The starting design is an antibody Fv that sits against the strands and neighbouring loops of PMI1171, a YcgL domain-containing protein from Proteus mirabilis.

Target: MKMICAIYRSTKRDQTYLYIEKKDDFSRIPEELLQSFGEPQFAMLLDLAQRQRLANADIEKVKQALTDQGFYLQVPPPVESMLNAYLDELKNSEKTE

Starting design: VH: QVQLQESGPGLVKPSETLSLTCTVSGFSLTGYDLHWVRQAPGKGLEWLGVITLLGYIDYNTPFTSRLTISVDTSKNQFSLKLSSVTAADTAVYYCARTDSGGNVHWGQGTLVTVSS VL: EIVLTQSPDFQSVTPKEKVTITCRASQSVEEMLHWYQQKPDQSPKLLIKHISTLASGIPSRFSGSGSGTDFTLTINSLEAEDAATYYCQQSLDGGVTFGQGTKLEIK

Backbone model:
Amino acid sequence: MKMICAIYRSTKRDQTYLYIEKKDDFSRIPEELLQSFGEPQFAMLLDLAQRQRLANADIEKVKQALTDQGFYLQVPPPVESMLNAYLDELKNSEKTE
Amino acid sequence: QVQLQESGPGLVKPSETLSLTCTVSGFSLTGYDLHWVRQAPGKGLEWLGVITLLGYIDYNTPFTSRLTISVDTSKNQFSLKLSSVTAADTAVYYCARTDSGGNVHWGQGTLVTVSS
Amino acid sequence: EIVLTQSPDFQSVTPKEKVTITCRASQSVEEMLHWYQQKPDQSPKLLIKHISTLASGIPSRFSGSGSGTDFTLTINSLEAEDAATYYCQQSLDGGVTFGQGTKLEIK
């Protein structure tokens, strides 16, 4: 069974993608989200049923969001969160010093 | 201005590894599908593989055991390695990217000859 | 493993005639079917994207049609500059498959 979705790149926000159920059908996307997302740039059409994983998103959450609300918004991880994890690792290493 | 340029050795010996790099300018590699395609002399276009905007890598089935595609976003480069080459791997190799309108931007292509 | 089969492999055509090239996919590629033109010693050039949309700068004598598994490229009133090899290509799932190509020559 196929689960086709269309993926669009944000023109306003780096590494931000919008997954929707049908190519060029943005009717289920909140207007304020589209304003902050910018003019969507089509990137690809994907069959989620053929994938076990996505690199930067939880595929089961994506499938659920498409089913429940008709879209999924993928944002990059916060840079500060990655920096904090690195700094915590350094602090643990220096604990015995 | 979007540009893609293939580079690497033009001659590779049989059984060795063919290694090519695609250097891009005018866009960041992240957020685009990046492809390798080849064309043997007098033959049709043969897709080798893609690294998708989602970071997923997919290879054409005949190449899954020999082909590695990788990316270095800090250098705006993505690369191809094809192991255990034979004369059948002689071809013009293209890198390519899809644009926002669904158009594909091709590099100029580079000829790689596999010969003793 | 989607296979695209073009027909014919080769066609010799008189200028100003209508040319039709077909592409059949082994399974549905949705609307993700594209057509390319390649002249000798040149990179492939996109003609038509998503079945029927002309790429920027492509003359209106080119058109595409079809759905799912069966697709057609039409060149209305062939011109001498249209002598080239034509490929269909699919892009479902970020993959890429090309047909074997159709070579057009001018009589």

Numbering runs sequentially along each chain, not by an antibody scheme. H: and L: mark the binder's heavy and light chains, and unprefixed residues belong to the target. All structures and outcomes here are computed, not measured, and real binding may differ.

In CDR-H2, H:Leu53 and H:Leu54 cover Ile7, Tyr17, Ala43 and Met44, while H:Tyr56 leans on Arg51. CDR-H1 meets Arg9 and CDR-H3 touches Gln41. The light chain gathers around Phe42 and Leu45, with polar contacts to Lys2, Lys23, Asp47 and Arg51. Each trial modifies the template, meaning the best design so far, and is compared with it.

The first trial makes H:D33N in CDR-H1, where the aspartate only grazes Ala43 and Met44. The design ranks far better and becomes the template. The asparagine is just as lightly engaged, but the H:Thr30 backbone gains a hydrogen bond to Tyr17, and Arg51 trades its bond to the L:Asp93 backbone for a salt bridge with H:Asp58. A likely reason is that a neutral amide is easier than a charge to shield from water beside nonpolar residues.

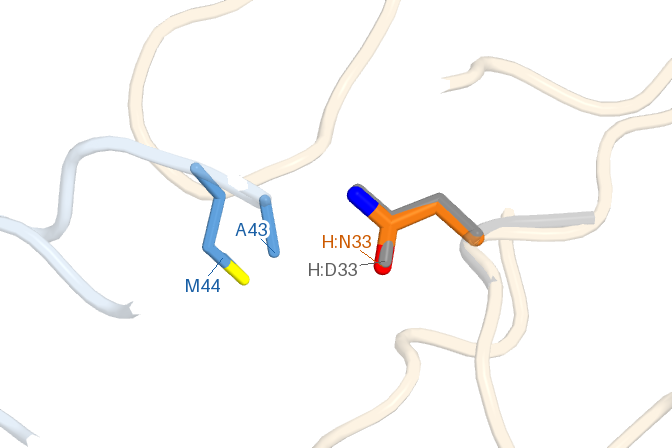
H:D33N near Ala43 and Met44, with the old binder laid onto the new pose, the old side chain gray, the new one orange and target residues blue. These views use one predicted model apiece and draw its polar contacts as dashes; the text counts only contacts that most of the models share.

L:Q27N shortens a CDR-L1 glutamine that has no lasting contact with the target. The ranking is essentially unchanged, and the template stays. The asparagine finds no partner either, which probably explains the indifference.

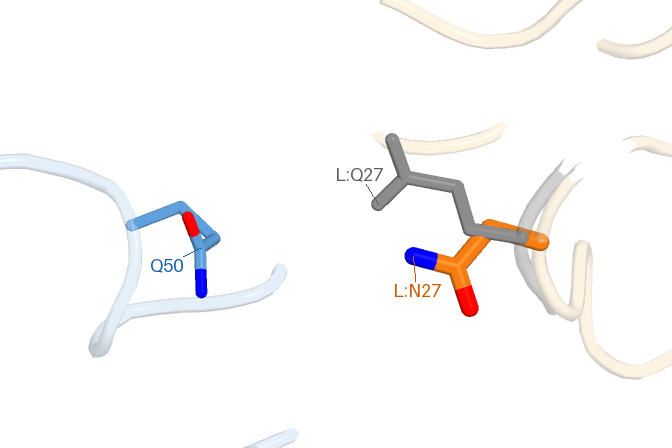
L:Q27N, shown with Gln50.

H:L53W and L:S28E are tried together. H:Leu53 rests on Tyr17, Ala43 and Met44 and bonds to Tyr17 through its backbone, while the L:Ser28 backbone bonds to Lys2. The pair is predicted to weaken binding greatly and is dropped. The glutamate preserves the Lys2 bond. The tryptophan keeps the leucine's neighbours and reaches Ile7, but H:Leu54 loses Ile7, and Tyr17 loses its bonds to this position and H:Thr30. Crowding by the large ring seems the likelier cause, though the changes are not separated.

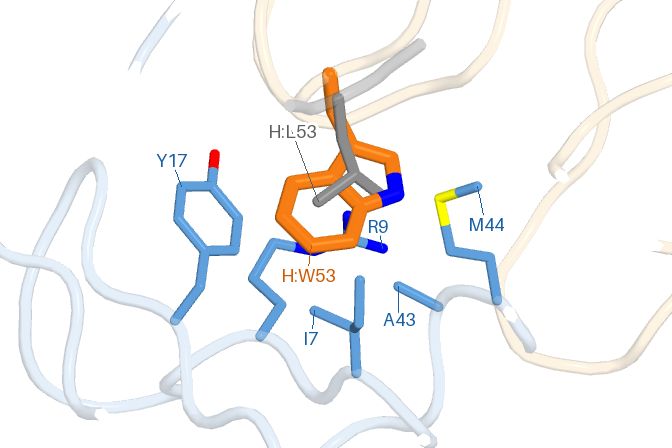
H:L53W among Ile7, Arg9, Tyr17, Ala43 and Met44.

The next trial combines H:Y56D, replacing a ring that lies against Leu46 and Arg51, with H:T98D, at a CDR-H3 position without a regular target partner. This variant ranks better, and both changes carry forward. H:Asp56 touches Arg51 and Leu54 and hydrogen-bonds to the Ala55 backbone. H:Asp98 remains unengaged, and L:Glu30 leaves Ile4. A small acidic group plausibly suits this arginine-bearing target loop, but neither change can be credited alone.

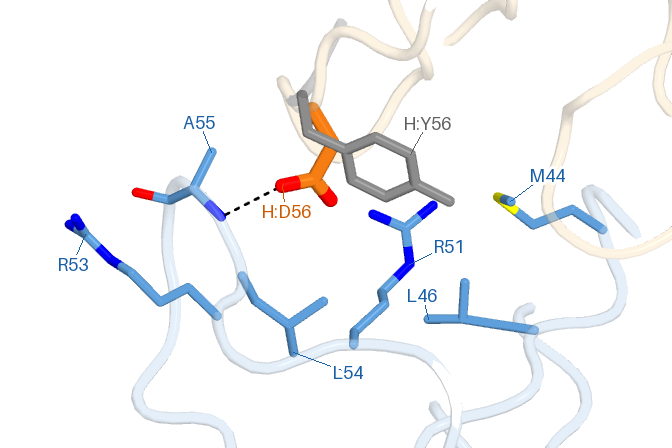
H:Y56D with Leu46, Arg51, Leu54 and Ala55.

H:L53R puts a positive charge in place of the leucine lying on Tyr17, Ala43 and Met44. It ranks far worse, so the leucine stays. The prediction settles on no reliable pose, leaving no new contacts to interpret. Presumably a long, charged side chain fits poorly on this largely nonpolar patch, and like tryptophan it may simply be too big.

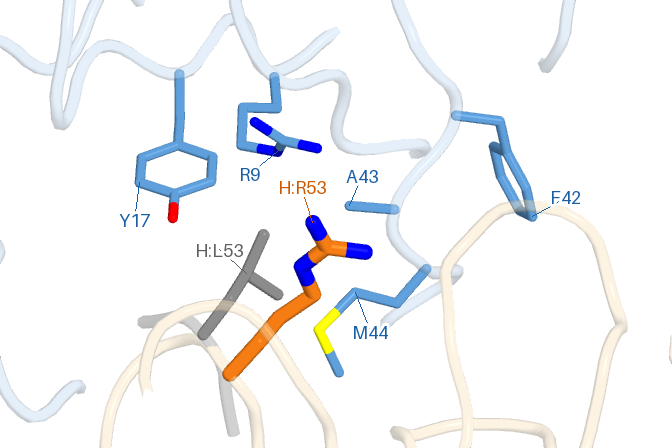
H:L53R with Arg9, Tyr17, Phe42, Ala43 and Met44.

In CDR-H1, H:G31R adds a side chain to a glycine whose backbone hydrogen-bonds to Arg9. Predicted binding holds level, and the change is not kept. The backbone bond survives, and the arginine forms a salt bridge with Asp14 while approaching the equally positive Arg9. Attraction and repulsion may cancel. Elsewhere, L:Asp93 pairs with Arg51 and H:Leu54 comes off Met44.

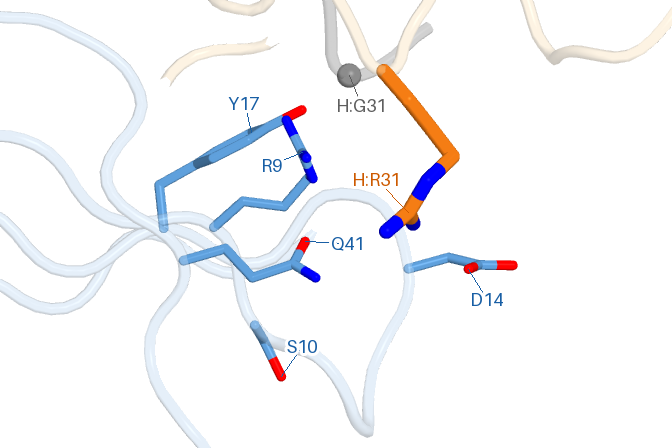
H:G31R with Arg9, Asp14 and neighbouring residues.

L:S28G removes the side chain from the CDR-L1 serine whose backbone binds Lys2. The result ranks alongside the template, which is retained. Glycine makes the same bond, suggesting that the serine hydroxyl is dispensable. H:Asp56 also settles against Ala55, while H:Ser100 parts from Phe42.

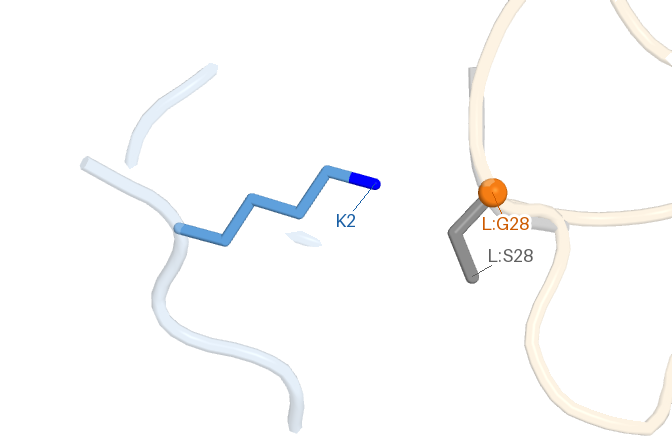
L:S28G beside Lys2.

With H:T52L, a CDR-H2 threonine touching Met44 becomes leucine. The change is predicted to strengthen binding and enters the template. Leucine also rests on Met44, and H:Asp56 gains packing against Ala55, although H:Leu54 loses Met44 and H:Ser100 loses Phe42. A larger, wholly nonpolar side chain is probably a better match for methionine than one bearing a hydroxyl.

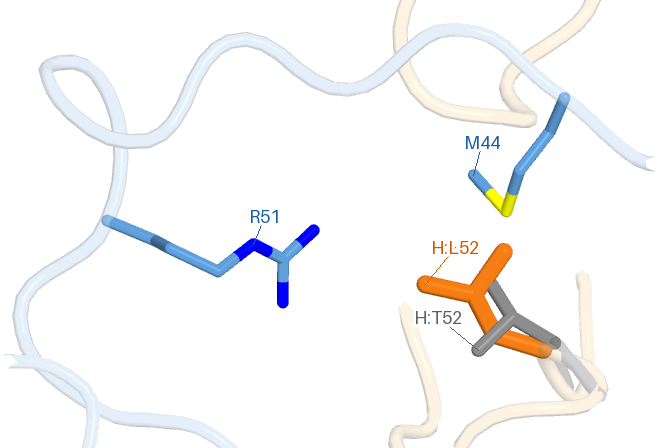
H:T52L with Met44 and Arg51.

H:G31R returns on this template, where the glycine backbone bonds to both Arg9 and Tyr17. The ranking hardly moves, and glycine remains. Here the arginine keeps the Arg9 bond, lies against that residue, and hydrogen-bonds to Gln41 and the Ser10 backbone, while H:Ser100 regains Phe42. Repulsion from Arg9 and the loss of the Tyr17 bond may offset these additions.

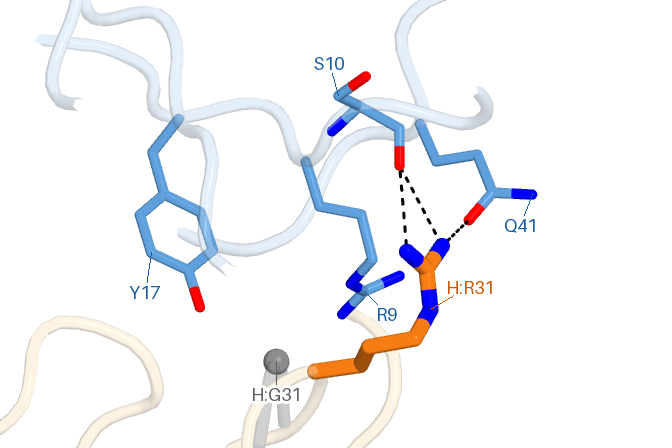
H:G31R with Arg9, Ser10, Tyr17 and Gln41.

H:N103I replaces a CDR-H3 asparagine that makes no persistent target contact. The variant ranks better and takes over as the template. Isoleucine does not engage the target either, but H:Ser100 now touches Phe42 and L:Asp93 forms a salt bridge with Arg51. An indirect effect on loop shape is possible, but the residue's own contacts do not explain the gain.

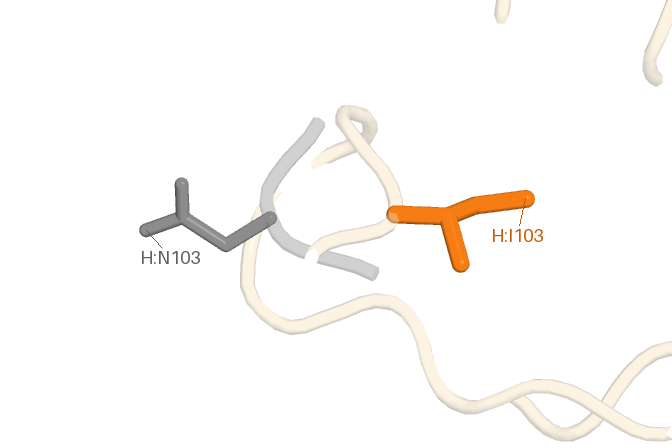
H:N103I, with the old binder laid onto the new pose and no target residue near enough to draw.

In CDR-L1, L:E31W replaces a glutamate that lies along Lys23 and forms a salt bridge with it. No clear difference in binding is predicted, so the template stands. The tryptophan spreads over Lys23, Phe42 and Leu45, and its added nonpolar contact may roughly repay the lost charge pair.

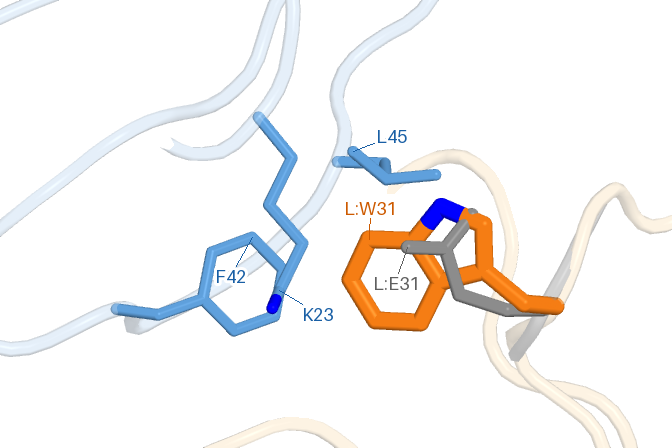
L:E31W with Lys23, Phe42 and Leu45.

L:G94A adds a methyl group to a CDR-L3 glycine that brushes Met44 and Leu45. It ranks about the same and is set aside. The alanine additionally skims Leu46 and Arg51, and L:Gln27 gains a hydrogen bond to Lys2. Meanwhile Leu45 loses its contacts with L:Glu30 and L:Leu92 and its backbone bond to L:Asp93. Why these losses cost so little is unclear.

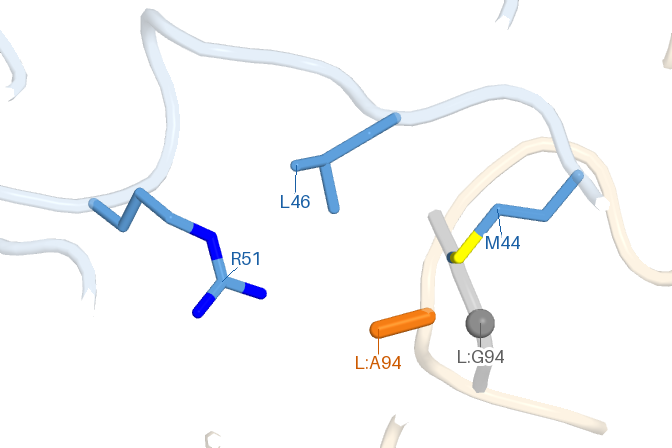
L:G94A near Met44, Leu46 and Arg51.

Next door, L:D93N neutralizes an aspartate that pairs backbone to backbone with Leu45, touches Asp47 and bonds to its backbone, and holds Arg51 by a salt bridge and a backbone hydrogen bond. Predicted binding is much the same, and the aspartate is kept. Asparagine preserves the bonds to Leu45 and Asp47 and touches Leu46, but lets go of Arg51. The charge therefore seems optional, perhaps because H:Asp58 also offers Arg51 a partner.

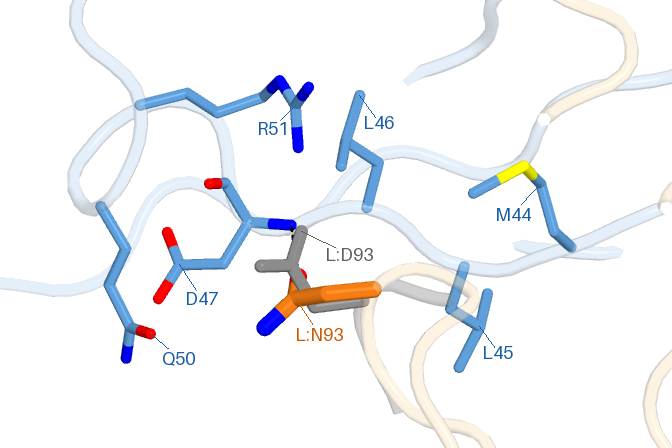
L:D93N with Leu45, Leu46, Asp47 and Arg51.

L:M32L exchanges the CDR-L1 methionine on Phe42 and Leu45 for a branched side chain. The two designs rank about equally, leaving the template as it is. Leucine covers the same residues, so either nonpolar side chain appears adequate.

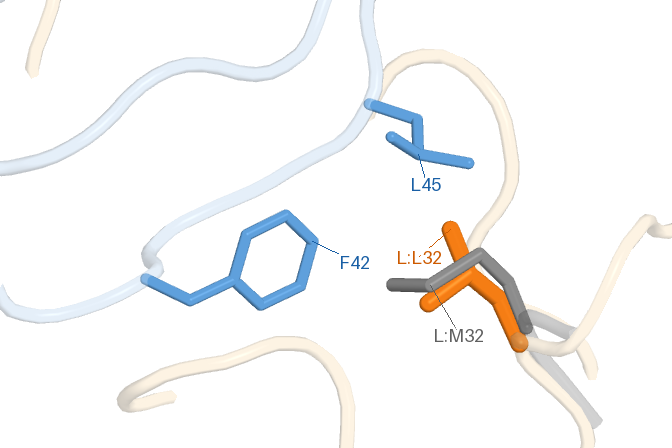
L:M32L against Phe42 and Leu45.

H:L52D and H:D56I together reverse the placement of nonpolar and acidic groups in CDR-H2. Beforehand, H:Leu52 rests on Met44, and H:Asp56 touches Leu54 and Ala55 and bonds to the Ala55 backbone. The combination ranks worse and is discarded. H:Asp52 forms a salt bridge with Arg51 instead of covering Met44, and H:Ile56 touches Arg53 and Leu54 without the Ala55 bond. H:Leu53 also loses Ala43, and H:Leu54 loses Tyr17 and its backbone bond to Asn56. Either change, or both, may unseat the loop.

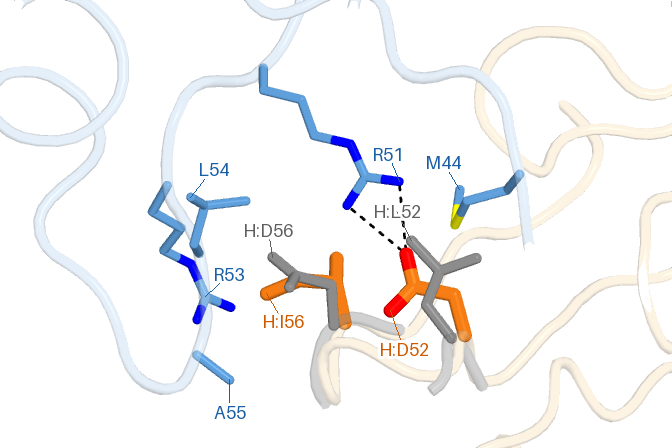
H:L52D and H:D56I with Met44, Arg51, Arg53, Leu54 and Ala55.

L:S28D places an acid at the serine whose backbone bonds to Lys2. The effect on predicted binding is negligible, and serine stays. The aspartate makes only glancing contact with Lys2, and L:Glu31 separates from Lys23, losing its salt bridge. These lysine contacts seem to contribute little.

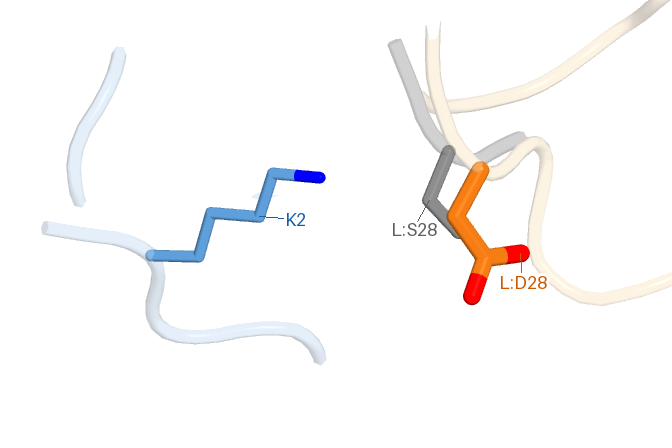
L:S28D beside Lys2.

The best design overall carries H:D33N, H:T52L, H:Y56D, H:T98D and H:N103I, with the light chain unchanged. It ranks far better than the start, and its interface is predicted with confidence.

Final design: VH: QVQLQESGPGLVKPSETLSLTCTVSGFSLTGYNLHWVRQAPGKGLEWLGVILLLGDIDYNTPFTSRLTISVDTSKNQFSLKLSSVTAADTAVYYCARDDSGGIVHWGQGTLVTVSS VL: EIVLTQSPDFQSVTPKEKVTITCRASQSVEEMLHWYQQKPDQSPKLLIKHISTLASGIPSRFSGSGSGTDFTLTINSLEAEDAATYYCQQSLDGGVTFGQGTKLEIK

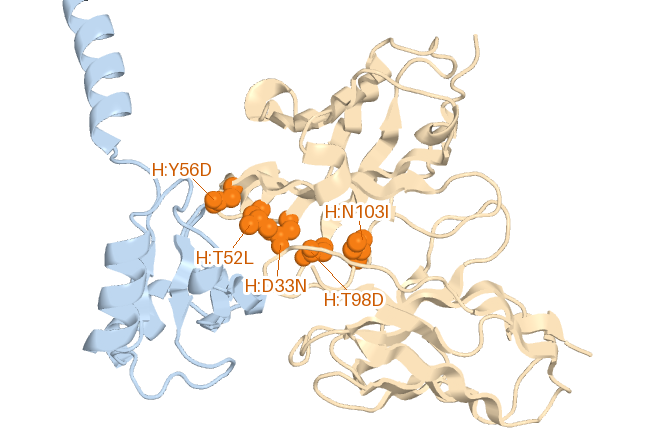
The whole final complex, with the target pale blue, the binder pale orange and side chains that differ from the start as orange spheres.

Against this target, the predictions favor a core of medium-sized nonpolar side chains. H:Leu52, H:Leu53 and H:Leu54 cover the strand residues Ile7, Tyr17, Tyr19, Ala43 and Met44, and neutral asparagine is much preferred to aspartate at nearby H:33. The light chain extends this cover over Phe42 and Leu45 through L:His50, L:Leu92 and either methionine or leucine at L:32.

Around that core, the favored design uses polar contacts: H:Asp56 to the Ala55 backbone, H:Asp58 to Arg51, the H:Gly31 and H:Asp99 backbones to Arg9, and aspartate or asparagine at L:93 to the backbone of Leu45 and Asp47. Away from direct contact, isoleucine is favored at H:103, while H:Asp98 and H:Asp56 are supported only as a pair. Extra contacts from H:31 and changes near Lys2 and Lys23 bring no predicted gain. The things to avoid are arginine at H:53, an acid at H:33 and, on the less certain evidence of paired changes, tryptophan at H:53 and an acid at H:52 combined with a nonpolar H:56.